Student: What are the two sequences?

Tutor: The target is a GFA family protein from Rhodospirillales: MTTGTCHCGAVKVTLAEQPAWVSDCNCSICRRYGVLWSYFTAKTVKTEASPEALARYSWGRKQLNFVHCKSCGCVMWWERAMPDPEKKMGVNMRMFDPAVLAAAQVEKLDGASDW

The starting binder is an antibody Fv: VH: QVQLVQSGAEVKKPGSSVKVSCKASGGESHNNFISWVRQAPGQGLEWMGWINIFLGIANYAQKFQGRVIITADESSNTAYMELNSLKSEDTAVYYCAKKAHRITKKKGGYSISYLDIWGQGTMVTVSS VL: DIVLTQTPLSLPVSLGDQASISCRSSQSLVDTKGNNNLHWYLQKPGQSPKLLIYKATNLASGVPDRFSGSGSGTDFTLKISRVEAEDLGVYFCSQHLKRPGYTFGAGTKLELK

Modelled complex:
Amino acid sequence: MTTGTCHCGAVKVTLAEQPAWVSDCNCSICRRYGVLWSYFTAKTVKTEASPEALARYSWGRKQLNFVHCKSCGCVMWWERAMPDPEKKMGVNMRMFDPAVLAAAQVEKLDGASDW
Amino acid sequence: QVQLVQSGAEVKKPGSSVKVSCKASGGESHNNFISWVRQAPGQGLEWMGWINIFLGIANYAQKFQGRVIITADESSNTAYMELNSLKSEDTAVYYCAKKAHRITKKKGGYSISYLDIWGQGTMVTVSS
Amino acid sequence: DIVLTQTPLSLPVSLGDQASISCRSSQSLVDTKGNNNLHWYLQKPGQSPKLLIYKATNLASGVPDRFSGSGSGTDFTLKISRVEAEDLGVYFCSQHLKRPGYTFGAGTKLELK
């Protein structure tokens, strides 16, 4: 198990396993966030925050919510606007100990061309 | 070597729906975007939408919003395109197509901005 | 939305002729790296489209050197120096620089006189 937090500690996310790889997406929103995503089936990801600690942003077709800490602004994960515990969500791996990223392969995703 | 194999031809009545499948074999497992493109007889190519099979997230051309549903089954590496409320002008060959994702020896993969892998096409005929 | 306008829509030729097909984009197709993201496909009767030229000027694998692409920004040209029988079919230009998805020209049918 490995746990990541936002900078202020108000929002935590716990993964059952470290990811073997992360995606570096160059799409409009992802390049602005500077995020490295890992993907997990939503039911396997534990999130801990009071409801008032989170804010959500969506755009375009509004299929996804990008969830960030309201206090410190850190982007924590994206989730489906229509929840489905059996489908993937994305977790911002920059919120974890740097050793987790050092152990993962970085794969470039050309989201600017594909999304 | 990536291949896209589509389901067989269909004859449909106006007002019905069609669901065409596209099974991908070979290639990358998590950067797998499948586009759907159709071509009416004697006409040009028209992009309908795409899906990332790994994530199950789809995008649609504006013309087809509300009529087309693109889905995927990650375990079988198969994309599906369902077109509802069929009209005679929906008679066309429906293709699935994808970019080859070419991994370079430099850091990260390299994506291509063009469709270079195409399924064989599925003829859908809409007639009374 | 980007519009790709091809001219001519029909190009009758004799074998051995030179052929020239134009594609004009309603917006520039130059990316941040300076590449022209305009691609050409050939579709022979009863077949799926096949990539011929990518990024305006680069021949796809296995494409004979009698094919060439040129142009930049909004105006692009495909040329065939000596038309052969296997070159007959419909030529499409295509772009994927601007969202959403792919845009195709209406096509140019290369056919015998």

Numbering runs sequentially along each chain. All structures and outcomes here are computed predictions, not measurements.

Student: What is the site like?

Tutor: The target offers aromatic side chains (Trp21, Tyr39, Trp78), basic ones (Arg61, Arg80, Lys88) and an acidic tail running through Asp110 and Asp114 to Trp115.

Student: What happens with heavy-chain Asn52 to Val, Leu55 to Trp and Ala58 to Asp?

Tutor: Asn52 starts against target Trp115, and Leu55 against Tyr39, Lys88 and Trp115. The backbone of Ala58 hydrogen-bonds to target Arg61 and Gln63. The modelled interface deteriorates, so the start remains the current lead. The tryptophan reaches more target residues and the aspartate pairs with Arg61, but heavy-chain Glu74 loses its salt bridge to target Lys88. The added bulk may displace neighbours.

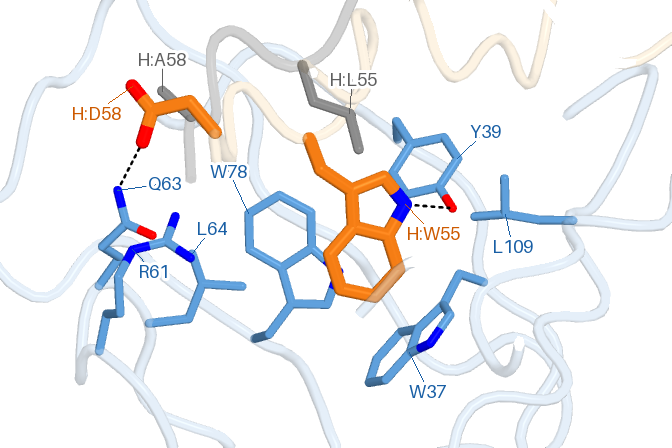
Heavy-chain Leu55 to Trp and Ala58 to Asp near target Tyr39, Arg61 and Trp78, with old side chains gray, new ones orange and the target blue. Throughout, dashed lines are the polar contacts of just the one model drawn; the text goes by what most predictions agree on, which may be fewer bonds.

Student: And heavy-chain Phe33 to Ile and Lys99 to Arg, with light-chain Arg99 to Gly?

Tutor: Phe33 rests on target Asp114 and Trp115, Lys99 pairs with Asp114, and the light-chain arginine bonds to the target's Ala112 backbone. The modelled interface holds level, and the current lead stays. The Trp115 and Ala112 contacts go, but the salt bridge survives and heavy-chain Asn59 meets Trp115, perhaps compensating.

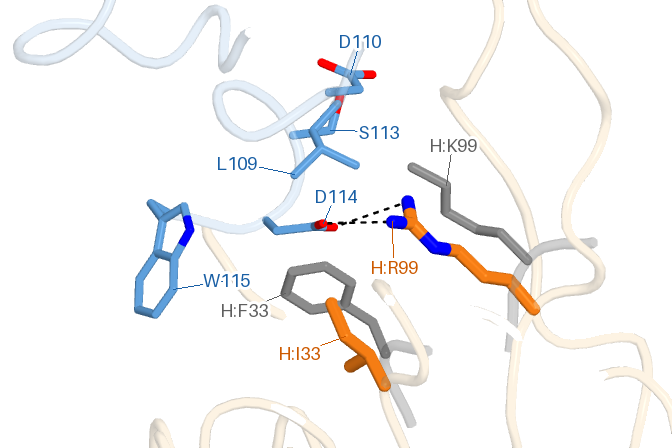
Heavy-chain Lys99 to Arg and Phe33 to Ile near target Asp114 and Trp115.

Student: What about heavy-chain Asn52 to Val with Lys105 to Asp?

Tutor: Asn52 lies against target Trp115, while Lys105 has no stable contact. The modelled interface improves, making this mutant the current lead. Valine still meets Trp115, and a nonpolar side chain plausibly suits that ring. The aspartate makes no lasting contact, though heavy-chain Lys99 gains a bond to the target's Asp110 backbone. Neither mutation can take sole credit.

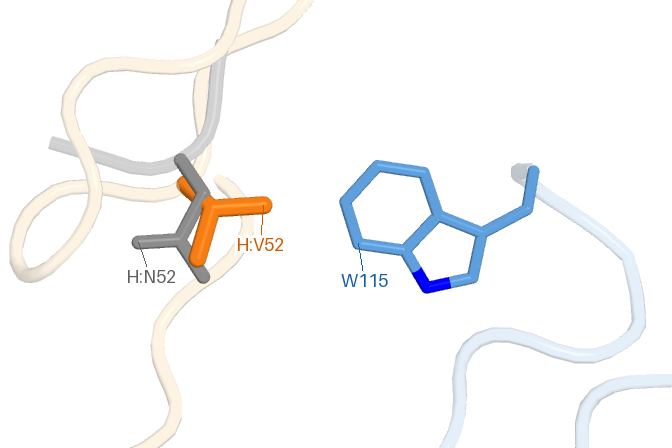
Heavy-chain Asn52 to Val beside target Trp115.

Student: How do heavy-chain Glu28 to Pro, Asn31 to Gly and Ile112 to Asn fare?

Tutor: Glu28 grazes target Glu107, Asn31 touches Leu109, and the backbone of Ile112 bonds to target Asp110 and Ser113. The modelled interface is essentially unchanged, so nothing carries forward. The first two contacts fade, but the backbone bonds persist, probably because they need no particular side chain.

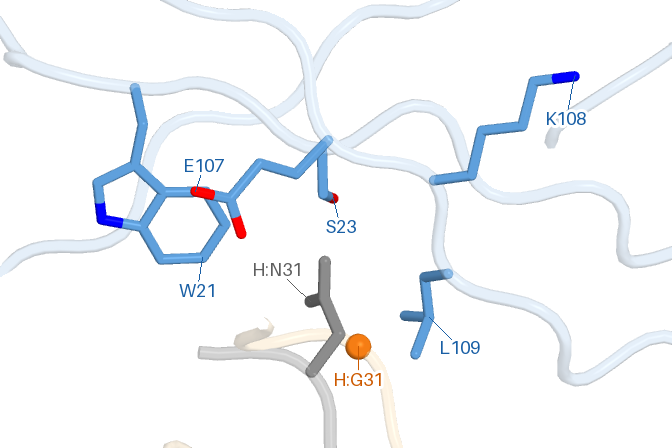
Heavy-chain Asn31 to Gly near target Glu107 and Leu109.

Student: Suppose heavy-chain Phe33 goes to Ile and Ile57 to Phe, with light-chain Thr57 to Ser?

Tutor: In the current lead, Phe33 covers target Leu109, Gly111, Asp114 and Trp115. Ile57 touches Trp115, and Thr57 has no regular partner. The modelled interface deteriorates. The new isoleucine only skims Leu109, while the new phenylalanine meets Leu64, Trp78 and Arg80 instead of Trp115. Since Phe33 to Ile appears in an earlier neutral mutant, position 57 may matter more.

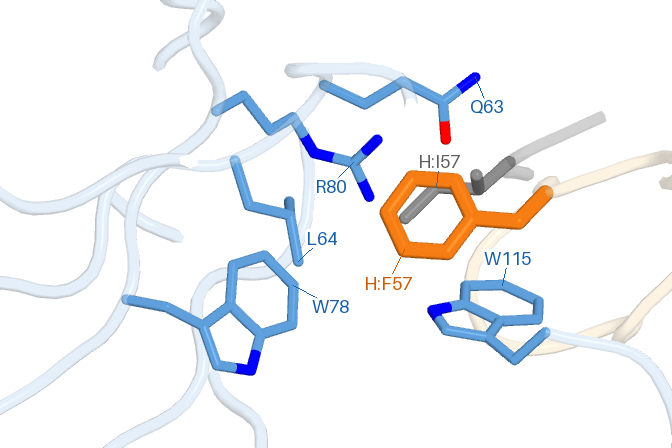
Heavy-chain Ile57 to Phe among target Leu64, Trp78, Arg80 and Trp115.

Student: What of heavy-chain Asn31 to Gln, Leu55 to Val and Lys99 to Arg?

Tutor: Asn31 contacts target Leu109, and Leu55 sits on Tyr39, Trp78 and Lys88. Lys99 bonds to target Asp110, Ser113 and Asp114. Again the modelled interface deteriorates. Glutamine adds bonds to Glu107 and valine keeps the leucine's partners, but arginine drops Ser113. Heavy-chain Tyr110 and Ile112 lose backbone bonds too, suggesting their CDR-H3 loop is disturbed.

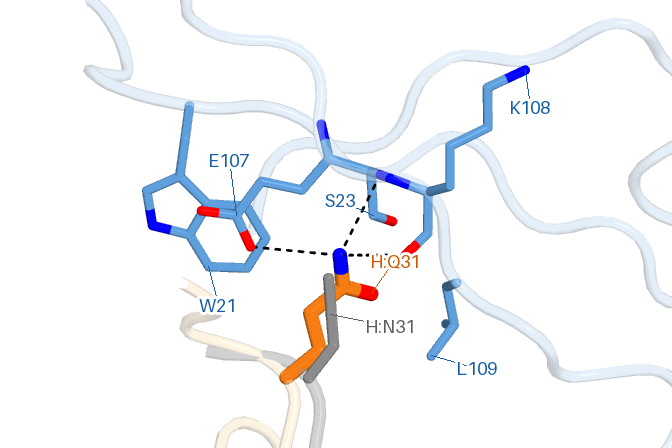
Heavy-chain Asn31 to Gln near target Trp21, Glu107 and Leu109.

Student: And heavy-chain His30 to Phe with light-chain Arg99 to Ser?

Tutor: His30 touches and hydrogen-bonds to target Trp21 and Glu107, while Arg99 lies on Trp115 and bonds to its backbone. This pair makes the modelled interface deteriorate. Both replacements keep the packing without the hydrogen bonds, and heavy-chain Asn31 leaves target Leu109. Any of these losses could contribute.

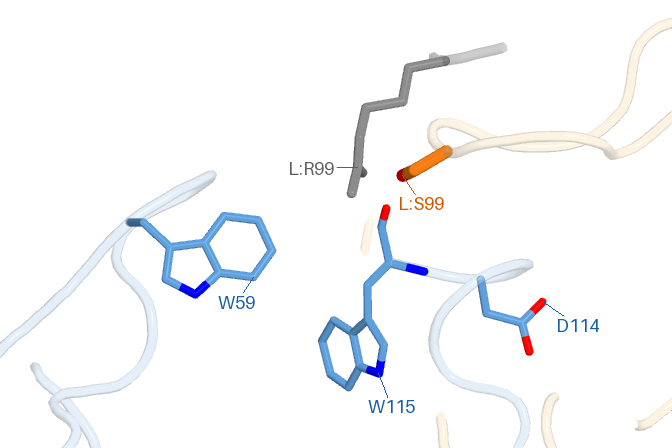
Light-chain Arg99 to Ser near target Trp59, Asp114 and Trp115.

Student: What follows from heavy-chain Phe54 to Trp, Arg102 to Leu and Ser111 to Tyr?

Tutor: Phe54 rests on target Trp21 and Tyr39, Arg102 brushes Lys108, and Ser111 hydrogen-bonds to Asp110. The modelled interface deteriorates here too. Tryptophan keeps both aromatic partners and leucine has none. Tyrosine packs on target Lys108 and Asp110 without the serine's bond, and neighbouring backbone bonds vanish, so it may crowd the loop.

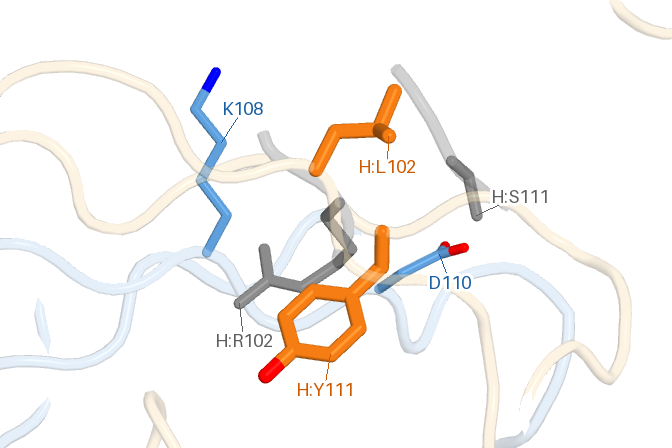
Heavy-chain Ser111 to Tyr and Arg102 to Leu near target Lys108 and Asp110, with the old binder laid onto the new pose.

Student: How about heavy-chain Phe33 to Tyr and Asn59 to His?

Tutor: Phe33 spans the target's tail, and Asn59 bonds to target Arg61. The modelled interface deteriorates. Histidine keeps Arg61 and reaches Trp115. Tyrosine hydrogen-bonds to Trp115 instead of packing on it, and heavy-chain Val52 loses that ring as well. Nonpolar cover there may be worth more than a hydrogen bond.

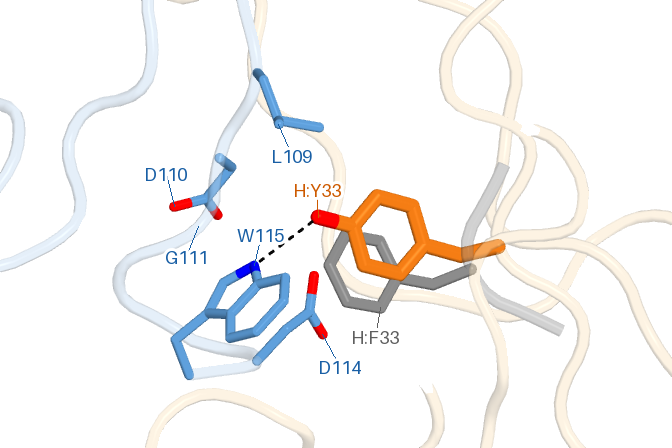
Heavy-chain Phe33 to Tyr near target Leu109, Asp114 and Trp115.

Student: What about heavy-chain His30 to Met and Ile57 to Trp?

Tutor: His30 engages target Trp21 and Glu107, and Ile57 meets Trp115. The modelled interface deteriorates sharply. Methionine finds no stable partner. Tryptophan adds target Leu64 and Trp78, but heavy-chain Ala58 and Asn59 lose their bonds to target Gln63 and Arg61, as though the large ring pushes them away.

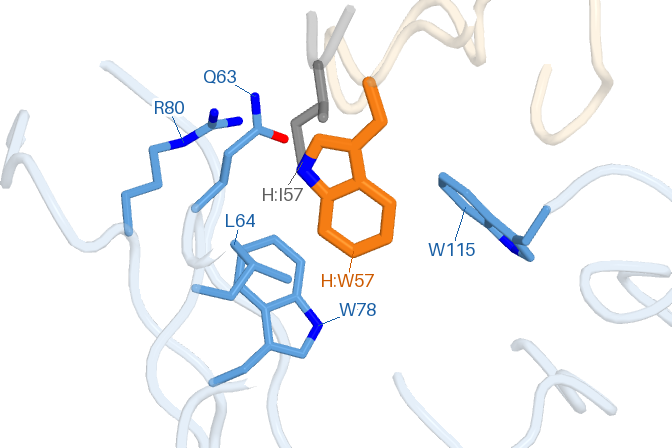
Heavy-chain Ile57 to Trp among target Gln63, Leu64, Trp78 and Trp115.

Student: And heavy-chain His30 to Tyr, Phe33 to Arg and Lys99 to Arg?

Tutor: His30 bonds to target Trp21 and Glu107, Phe33 covers the tail, and Lys99 bridges Asp110 and Asp114. There is a large deterioration in the modelled interface. Tyrosine keeps a bond to Glu107 and both arginines pair with Asp114, yet heavy-chain positions 33, 50 and 52 all lose target Trp115. An extra salt bridge apparently cannot replace that packing.

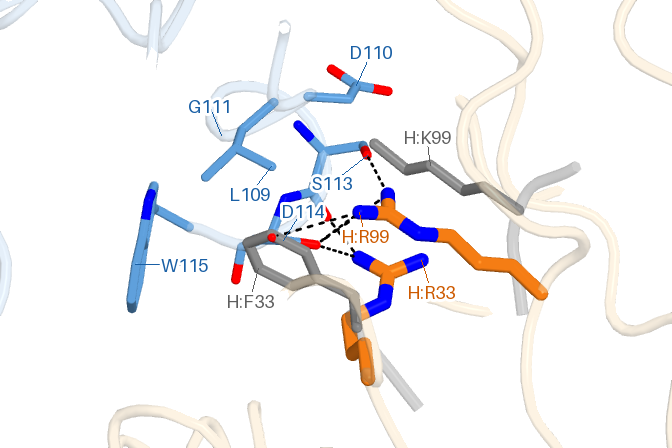
Heavy-chain Phe33 to Arg and Lys99 to Arg near target Asp110, Asp114 and Trp115.

Student: What happens with heavy-chain His30 to Lys and Lys106 to Pro, plus light-chain Tyr102 to Arg?

Tutor: His30 holds target Trp21 and Glu107, Lys106 has no lasting contact, and Tyr102 just reaches Asp114. The modelled interface improves, and all three mutations enter the current lead. The new lysine keeps only packing on Trp21, so the histidine's bonds seem dispensable. Proline has no stable partner. Arginine forms a salt bridge with Asp114 while the tail stays covered, a plausible benefit that this mutant does not isolate.

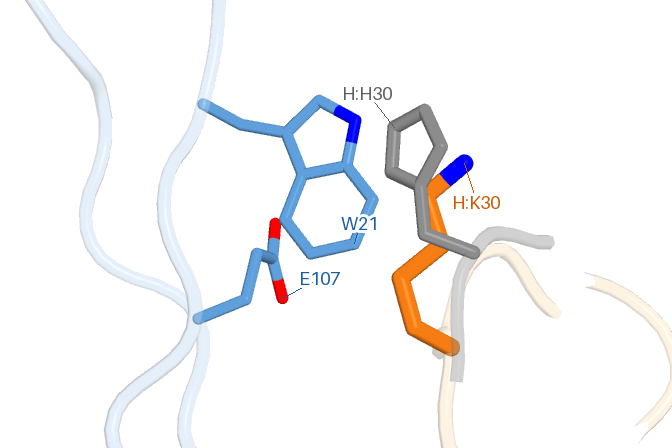
Heavy-chain His30 to Lys near target Trp21 and Glu107.

Student: How do heavy-chain Phe54 to Ile and Ile57 to Phe do?

Tutor: Phe54 now touches target Trp21, Tyr39 and Leu109, with a backbone bond to Lys88, and Ile57 touches Trp115. Against the current lead, the modelled interface deteriorates. The new isoleucine gives up Leu109 and Lys88. The phenylalanine adds target Gln63, Leu64, Trp78 and Arg80, but its bulk may compromise the fit elsewhere.

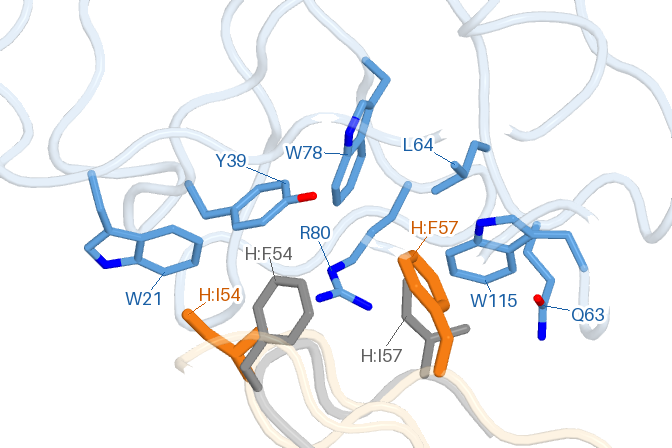
Heavy-chain Ile57 to Phe and Phe54 to Ile near target Trp21, Tyr39, Trp78 and Trp115.

Student: And heavy-chain Ile57 to Phe and Ser113 to Arg, with light-chain Arg99 to Lys?

Tutor: Ile57 contacts target Trp115, and heavy-chain Ser113 grazes the target's own Ser113. Arg99 lightly touches target Trp59, Gly60, Arg61 and Trp115. The modelled interface deteriorates greatly. The new arginine packs on target Ser113, while the lysine sits near Arg61, where like charges may repel. The phenylalanine again spreads toward Trp78, and heavy-chain Phe33 and Phe54 lose contacts.

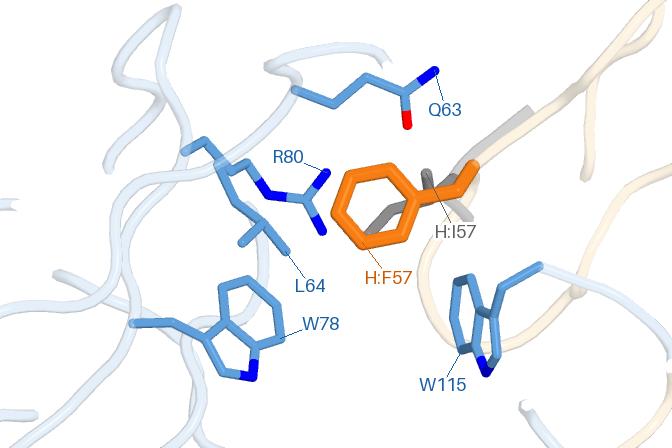
Heavy-chain Ile57 to Phe among target Gln63, Leu64, Trp78, Arg80 and Trp115.

Student: Which design is best overall?

Tutor: The one carrying heavy-chain His30 to Lys, Asn52 to Val, Lys105 to Asp and Lys106 to Pro, with light-chain Tyr102 to Arg. Its interface is confidently predicted and improves on the start: VH: QVQLVQSGAEVKKPGSSVKVSCKASGGESKNNFISWVRQAPGQGLEWMGWIVIFLGIANYAQKFQGRVIITADESSNTAYMELNSLKSEDTAVYYCAKKAHRITDPKGGYSISYLDIWGQGTMVTVSS VL: DIVLTQTPLSLPVSLGDQASISCRSSQSLVDTKGNNNLHWYLQKPGQSPKLLIYKATNLASGVPDRFSGSGSGTDFTLKISRVEAEDLGVYFCSQHLKRPGRTFGAGTKLELK

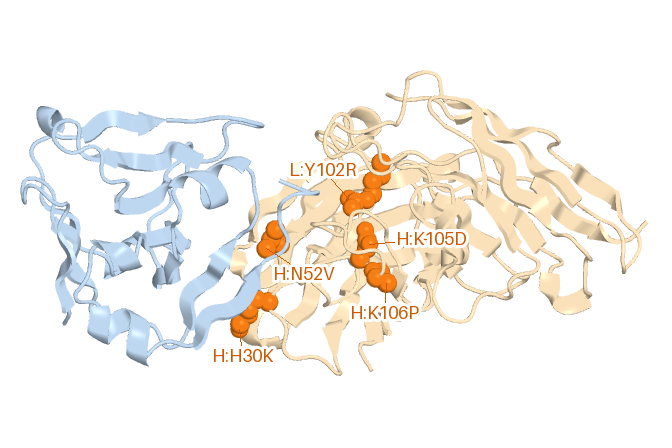
The final complex, with the target pale blue, the binder pale orange and side chains differing from the start as orange spheres.

Student: So what does this target want?

Tutor: The predictions favor nonpolar cover for target Trp115, from heavy-chain Phe33, Trp50, Val52 and Ile57. Heavy-chain Phe54 and Leu55 suit the aromatic patch of target Trp21, Tyr39 and Trp78. The acidic tail favors positive partners, heavy-chain Lys99 and light-chain Arg102, alongside hydrogen bonds from the small heavy-chain Ser111 and nearby backbone.

They disfavor aromatic rings at heavy-chain 57, polar replacements for heavy-chain Phe33, and changes that loosen CDR-H3's backbone bonds. Because the mutations come in groups, these preferences are inferences, but extra contacts repeatedly fail to pay when existing ones are lost.